# Designing a minibinder for an AlpA family transcriptional regulator

The target is an AlpA family transcriptional regulator.

Target sequence: MALAFSPIATPTLLRLPGVCAQVGLSKSQIYRLIRAGDFPPPVRLGANSVAWPADQIGMWVHEKISAVRLV

Starting binder sequence: SASPEGIEADSAEEAMRMADSLLRRIKREIKRAGGRGRSARRSKLKKLYAEVRRTKLSSRRLLRRGKISEQVALTALKFILASAINILEQ

Modelled complex:
């Protein structure tokens, strides 16, 4: 099942502080995960400016919570 | 189309109540999709049901255990709720 956002809507972009708040991780934890290929990479807005599509952050959080074993 | 930002839930409890309502609606739609030529739709709805249910139960468990914040739970719940609404309205 593809749990996709609407392809018609322009996604909201989150800056790093907003990403940290939504996933409950620190900046260093997020970049460690990115280096490991285990977190959505940011999109570049300029030479020193990055952001994350909010729907990709929501999808990542959902996938992590859904993977928790229910006993 | 629904987006996670458009889901009006101010607490994880509210989002979980919305999930329960959507689970009932999905179950009704699975029954309606029992006819010939709709098996792909029925399979998609069954997978959606399982994912909504699992997200609700995991979020509740993790919240009760202090493993995630309410905001993290809301992030995951709003994502699956918006996805479910979009699929139901196809």
């Amino acid at each position: 099942m593809a749990l996709a956002f609407s392809p018609i809507a322009t996604p909201t972009l989150l800056r790093l502080p907003g990403v940290c708040a939504q996933v409950g991780l620190s900046k260093s934890q997020i970049y460690r995960l990115i280096r490991a290929g285990d977190f959505p990479p940011p999109v570049r807005l300029g030479a020193n400016s990055v952001a994350w599509p909010a729907d990709q952050i929501g999808m990542w959080v959902h996938e992590k919570i859904s993977a928790v074993r229910l006993v | 189309s629904a987006s996670p930002e458009g889901i009006e839930a101010d607490s994880a409890e509210e989002a979980m109540r919305m999930a329960d309502s959507l689970l009932r609606r999905i179950k009704r739609e699975i029954k309606r999709a029992g006819g010939r030529g709709r098996s792909a739709r029925r399979s998609k709805l069954k997978k959606l049901y399982a994912e909504v249910r699992r997200t609700k139960l995991s979020s509740r468990r993790l919240l009760r255990r202090g493993k995630i914040s309410e905001q993290v739970a809301l992030t995951a719940l709003k994502f699956i709720l918006a996805s479910a609404i979009n699929i139901l309205e196809q």

All structures and substitution effects described here come from computation, not measurement.

## 1. Binder positions 47 and 55

Lys47 has no steady target contact, while Thr55 hydrogen-bonds to the target's His62 and Ser66. What follows from Lys47 to Ile and Thr55 to Leu?

Prediction: The modelled interaction gets weaker, and the starting design remains the baseline. No reliable pose emerges. Losing threonine's hydroxyl is a plausible cause, though the substitutions are not separated.

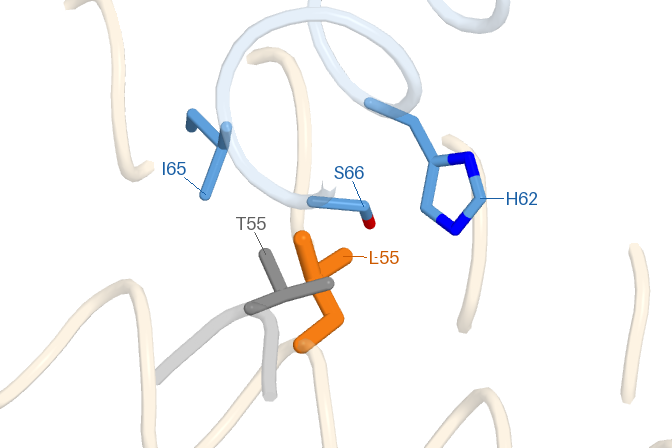
Thr55 to Leu beside target His62, Ile65 and Ser66, with the old side chain gray, the new one orange and target residues blue. In every panel, a dashed line is a polar contact in that particular model; only those that persist from model to model count as bonds in the text.

## 2. Binder positions 58 and 61

Ser58 hydrogen-bonds to the target's Ile65 backbone; Arg61 bonds to its Arg69 backbone and rests against its Leu70. How do Ser58 to Lys and Arg61 to Tyr fare?

Prediction: Predicted binding is greatly improved, making this mutant the baseline. Lys58 lies along target Ile65, Ser66 and Leu70 and bonds to the Ser66 and Val68 backbone, replacing bonds from binder Arg54. Tyr61 keeps the Leu70 contact. Lysine's reach and tyrosine's ring may both suit this partly nonpolar stretch.

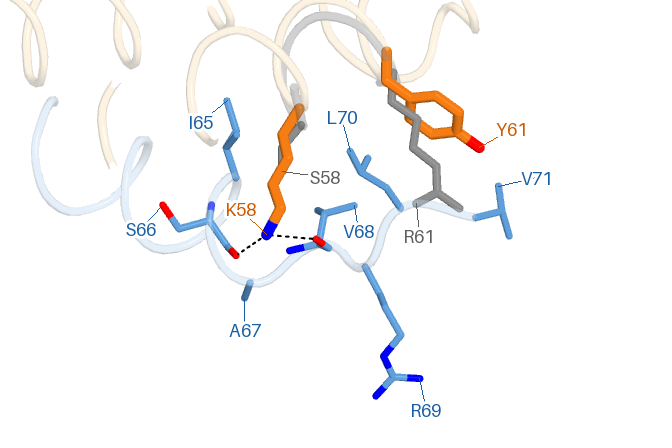
Ser58 to Lys and Arg61 to Tyr, with target Ile65 through Val71.

## 3. Binder positions 4 and 51

Pro4 has no regular target partner; Glu51 hydrogen-bonds to target His62 and Ser66. What do Pro4 to Arg and Glu51 to Asp do?

Prediction: The pair is expected to help and joins the baseline. Asp51 keeps only His62, Arg4 makes no steady contact, and binder Ala76 gains packing on target Val61. The shorter acid may fit better, but neither substitution can be credited alone.

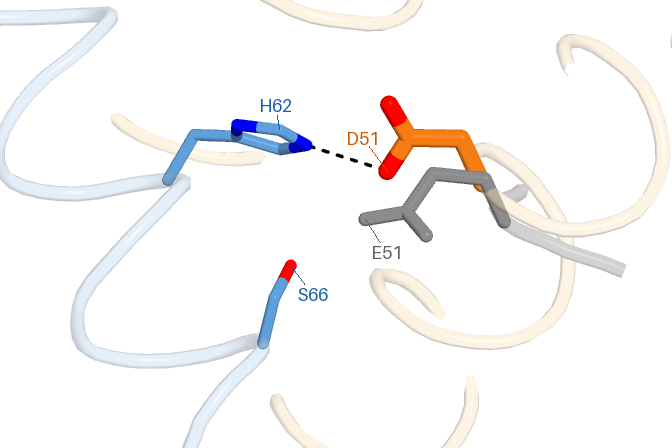
Glu51 to Asp, with target His62 and Ser66.

## 4. Binder position 2

Ala2 sits in a loop without lasting target contact. Does Ala2 to Val matter?

Prediction: The modelled interaction gets stronger, and Val2 is carried forward. It makes no steady contact either, but the pose shifts and binder Arg4 now hydrogen-bonds to target Gln22 and the Ala54 backbone. The benefit is probably indirect.

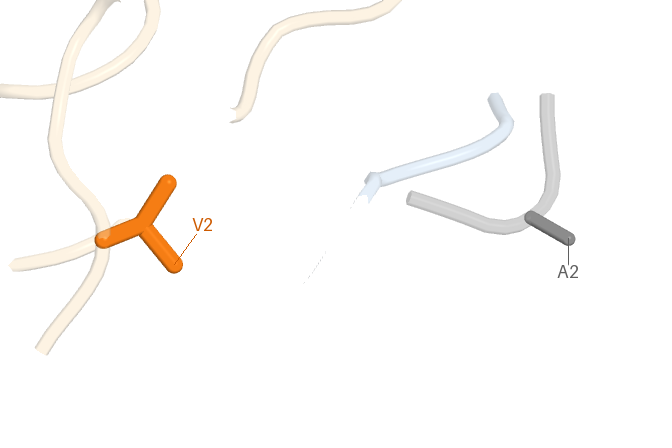
Ala2 to Val, with the old binder laid onto the new pose and no target residue near enough to draw.

## 5. Binder position 10

Asp10 is another loop residue with no steady partner on the target. What comes of Asp10 to Glu?

Prediction: The substitution is predicted to be tolerated, but the baseline stays. Glu10 keeps the charge and remains off the interface. Binder Glu5 approaches the like-charged target Asp55 at no evident cost.

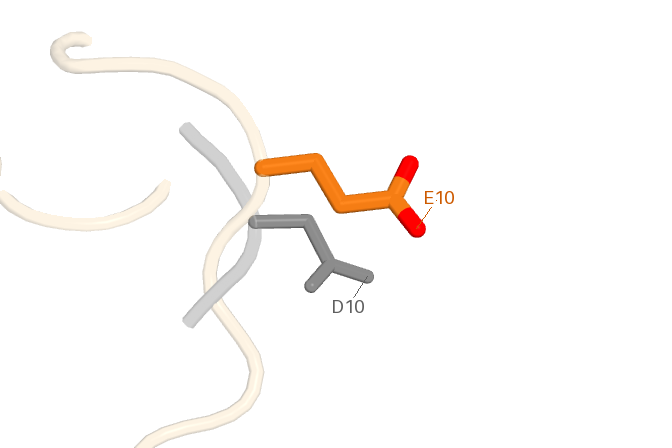
Asp10 to Glu, with no target residue close enough to show.

## 6. Binder position 58

Lys58 lies against target Ile65, Ser66, Val68 and Leu70, with two backbone hydrogen bonds. How does Lys58 to Asn compare?

Prediction: Predicted binding is essentially unchanged, so Lys58 stays. Asn58 bonds to the target backbone at Ile65, Ser66 and Val68, and binder Arg54 regains Ser66. A neutral amide can apparently replace the charged amine here.

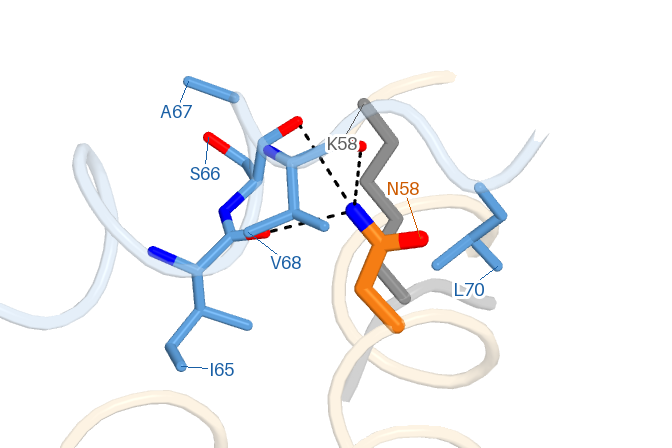
Lys58 to Asn, with target Ile65 through Val68 and Leu70.

## 7. Binder position 59

Ser59 only grazes target Ile65. What is the effect of Ser59 to Ala?

Prediction: The modelled interaction holds steady, as does the baseline. Ala59 brushes the same residue, suggesting that the hydroxyl contributes little.

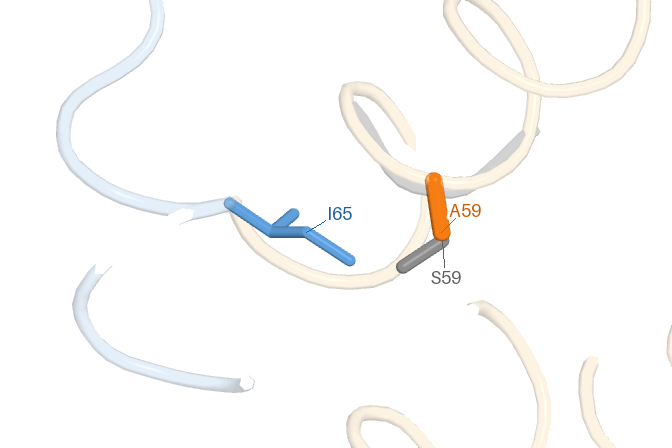
Ser59 to Ala beside target Ile65.

## 8. Binder position 42

Arg42, in the second helix, has no consistent target contact. What happens with Arg42 to Tyr?

Prediction: It is expected to make little difference and is not kept. Tyr42 also stays off the interface, which likely explains this, although binder Asp51 loses its bond to target His62.

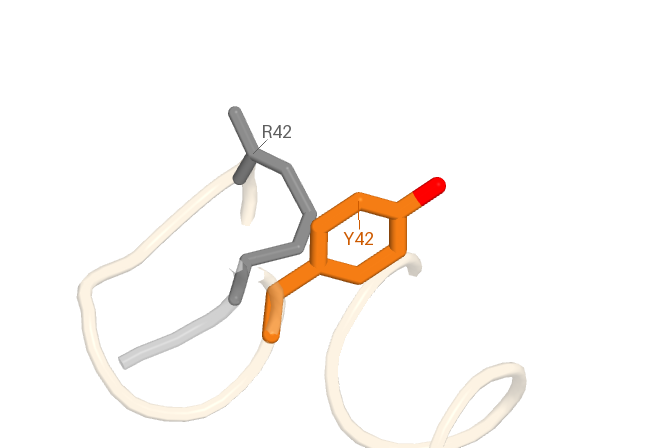
Arg42 to Tyr, with no target residue within drawing range.

## 9. Binder positions 1 and 22

Neither Ser1 nor Leu22 steadily touches the target. Where do Ser1 to Asp and Leu22 to His lead?

Prediction: Together they are predicted to be damaging and are dropped. Neither new residue gains a contact, but the pose shifts and binder Arg4 lets go of target Gln22 and Ala54. Either substitution might act indirectly, by disturbing the opening loop or the first helix.

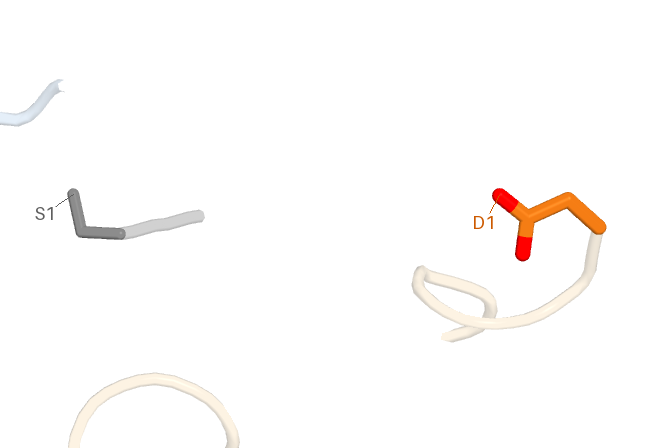
Ser1 to Asp, with the old binder overlaid on the new pose and no target residue near enough to draw.

## 10. Binder positions 72 and 75

Val72 touches target Val23; Thr75 sits against target Gln22 and Val61 and hydrogen-bonds to the Gln22 backbone. What about Val72 to Trp and Thr75 to Leu?

Prediction: Predicted binding is reduced, and the baseline stands. Trp72 adds contacts with target Trp60 and Val61 and a bond to the Val23 backbone, but Leu75 cannot make threonine's bond. The pose moves, and binder Arg4 loses Gln22 and Ala54. The extra bulk may displace more than it adds.

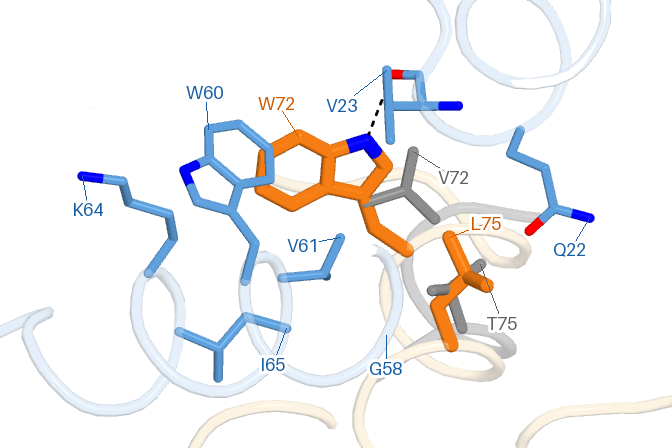
Val72 to Trp and Thr75 to Leu, with target residues including Gln22, Val23, Trp60 and Val61.

## 11. Binder positions 51 and 79

Asp51 hydrogen-bonds to target His62, and Phe79 covers target Gly58, Met59 and His62. How do Asp51 to Tyr and Phe79 to Ser perform?

Prediction: The modelled interaction gets much weaker, so both are discarded. The model finds no dependable pose. Serine probably leaves the ring's site unfilled, and tyrosine may crowd His62; their shares are unknown.

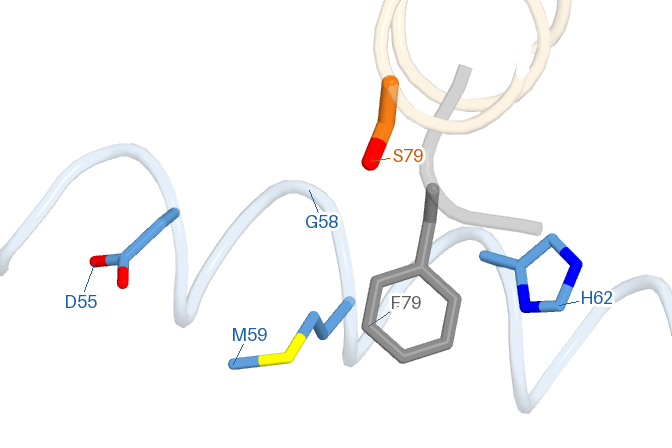
Phe79 to Ser, with target Asp55, Gly58, Met59 and His62.

## 12. Binder positions 51 and 58

Asp51 bonds to target His62, while Lys58 spans target Ile65, Ser66, Val68 and Leu70. What results from Asp51 to Tyr and Lys58 to Ser?

Prediction: The pair is expected to hurt badly and is rejected. Tyr51 hardly reaches His62, and Ser58 contacts only Ile65. Binder Arg54 recovers its bonds to the Ser66 and Val68 backbone, apparently without compensating. Either substitution could drive the decline.

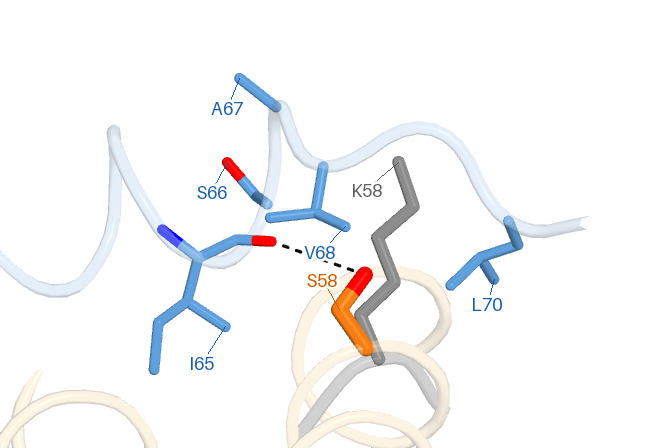
Lys58 to Ser, with target Ile65 through Val68 and Leu70.

## 13. Binder position 25

Arg25, in the first helix, lacks a steady target contact. Does Arg25 to Glu change anything?

Prediction: The charge reversal is predicted to be tolerated, leaving the baseline in place. Glu25 skims target Met1, and binder Gly6 and Glu8 form backbone bonds with target Ser6 and Ala4. These peripheral contacts seem to add little.

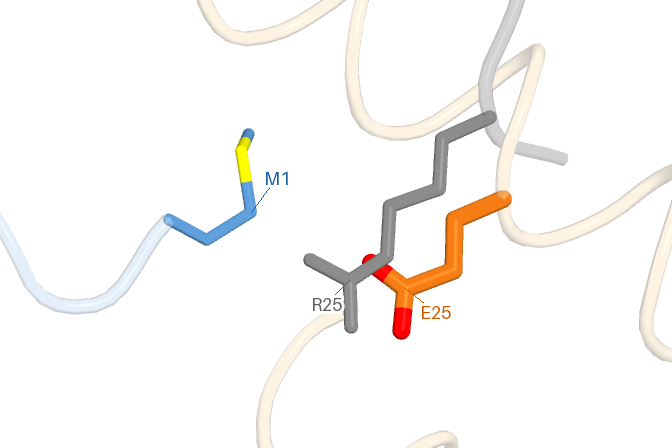
Arg25 to Glu near target Met1.

## 14. Binder position 79

Phe79 rests on target Gly58, Met59 and His62. What does Phe79 to Glu do on its own?

Prediction: Predicted binding is sharply reduced, and Phe79 stays. No convincing pose remains. Glycine leaves room for a flat ring on the target helix, whereas glutamate would likely bury a charge near target Asp55.

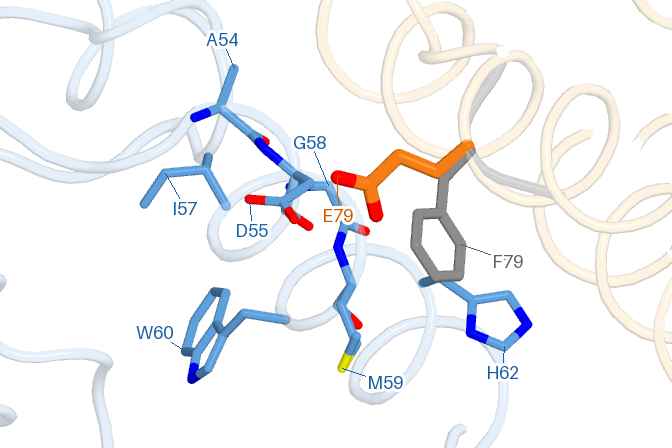
Phe79 to Glu laid onto the earlier pose, with target residues including Asp55, Gly58, Met59 and His62.

## 15. Binder positions 54 and 59

Arg54 now only brushes target Ser66, as Ser59 does target Ile65. How do Arg54 to Ala and Ser59 to Asp turn out?

Prediction: The modelled interaction is about as strong, and neither is adopted. Ala54 has no steady contact, and Asp59 still grazes Ile65. Arg54 may be dispensable because Lys58 supplies its former backbone bonds.

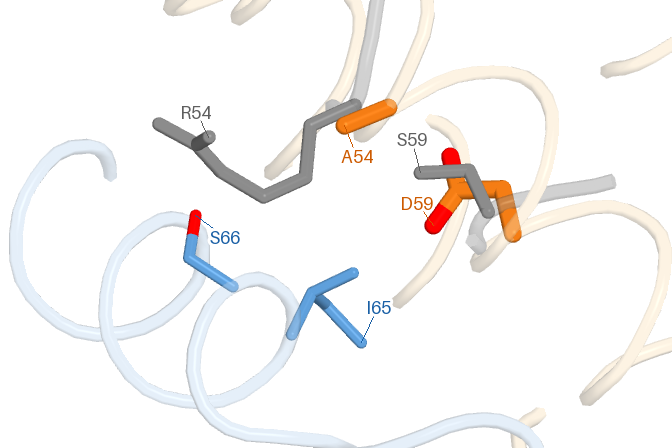
Arg54 to Ala and Ser59 to Asp, with target Ile65 and Ser66.

## 16. Binder positions 75 and 79

Thr75 bonds to the target's Gln22 backbone, and Phe79 lies on its Gly58, Met59 and His62. What follows from Thr75 to Leu and Phe79 to Tyr?

Prediction: This mutant is predicted to be severely damaging, so the baseline stands. Both residues keep their packing partners, but the Gln22 backbone bond disappears and binder Arg4 stops packing on target Ala54 and Gly58. That lost bond, a poorly accommodated tyrosine hydroxyl, or both may be responsible.

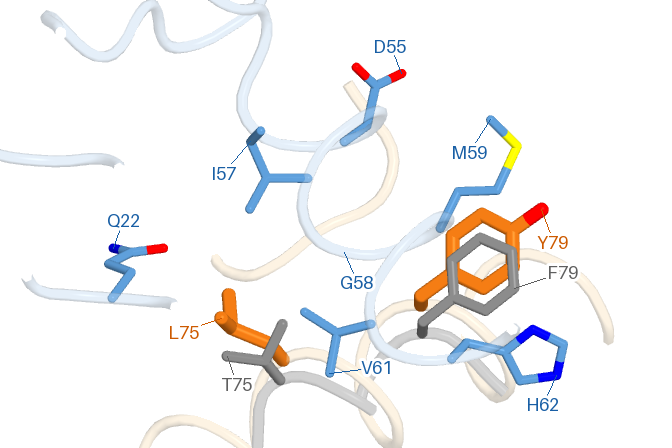
Thr75 to Leu and Phe79 to Tyr, with target residues including Gln22, Gly58, Met59, Val61 and His62.

## What this target wants from a binder

The best design is mutant 4, carrying Val2, Arg4, Asp51, Lys58 and Tyr61. Its interface is confidently modelled, and its predicted binding far exceeds that of the starting design.

Final binder sequence: SVSREGIEADSAEEAMRMADSLLRRIKREIKRAGGRGRSARRSKLKKLYADVRRTKLKSRYLLRRGKISEQVALTALKFILASAINILEQ

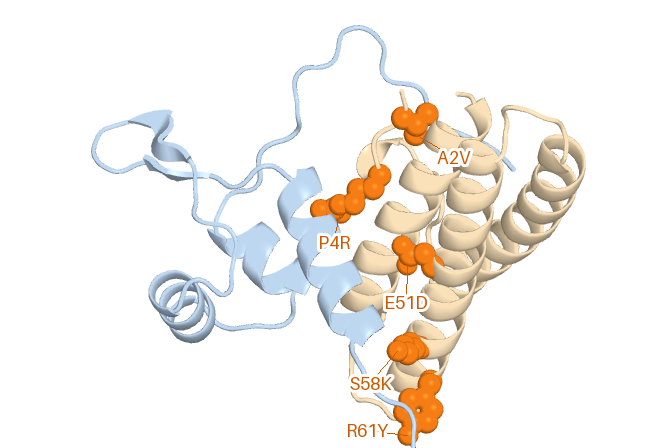
The final complex, with the target pale blue, the binder pale orange and side chains that differ from the start as orange spheres.

The predictions favor a nonpolar core against the target helix around Gly58 to Ile65. Binder Phe79 has the clearest support; Leu62, Ala76 and Ile80 pack on the same helix but are untested.

Around that core, they favor modestly sized polar side chains: binder Asp51 and Thr55 at target His62, and Thr75 at the Gln22 backbone. Binder position 58 suits a hydrogen-bond donor that reaches the target's Ser66 and Val68 backbone, either lysine or asparagine, with Tyr61 alongside on target Leu70. They also favor a pose in which binder Arg4 reaches target Gln22 and Ala54, as it does once Val2 is present.

Binder positions 10, 25, 42, 54 and 59 accept the substitutions tried. The predictions argue most directly against glutamate at 79. On evidence from paired substitutions only, they also discourage serine or tyrosine at 79, leucine at 55 or 75, tyrosine at 51, serine at 58 and tryptophan at 72. Even positions without target contacts deserve care, since changing them can move the whole modelled pose.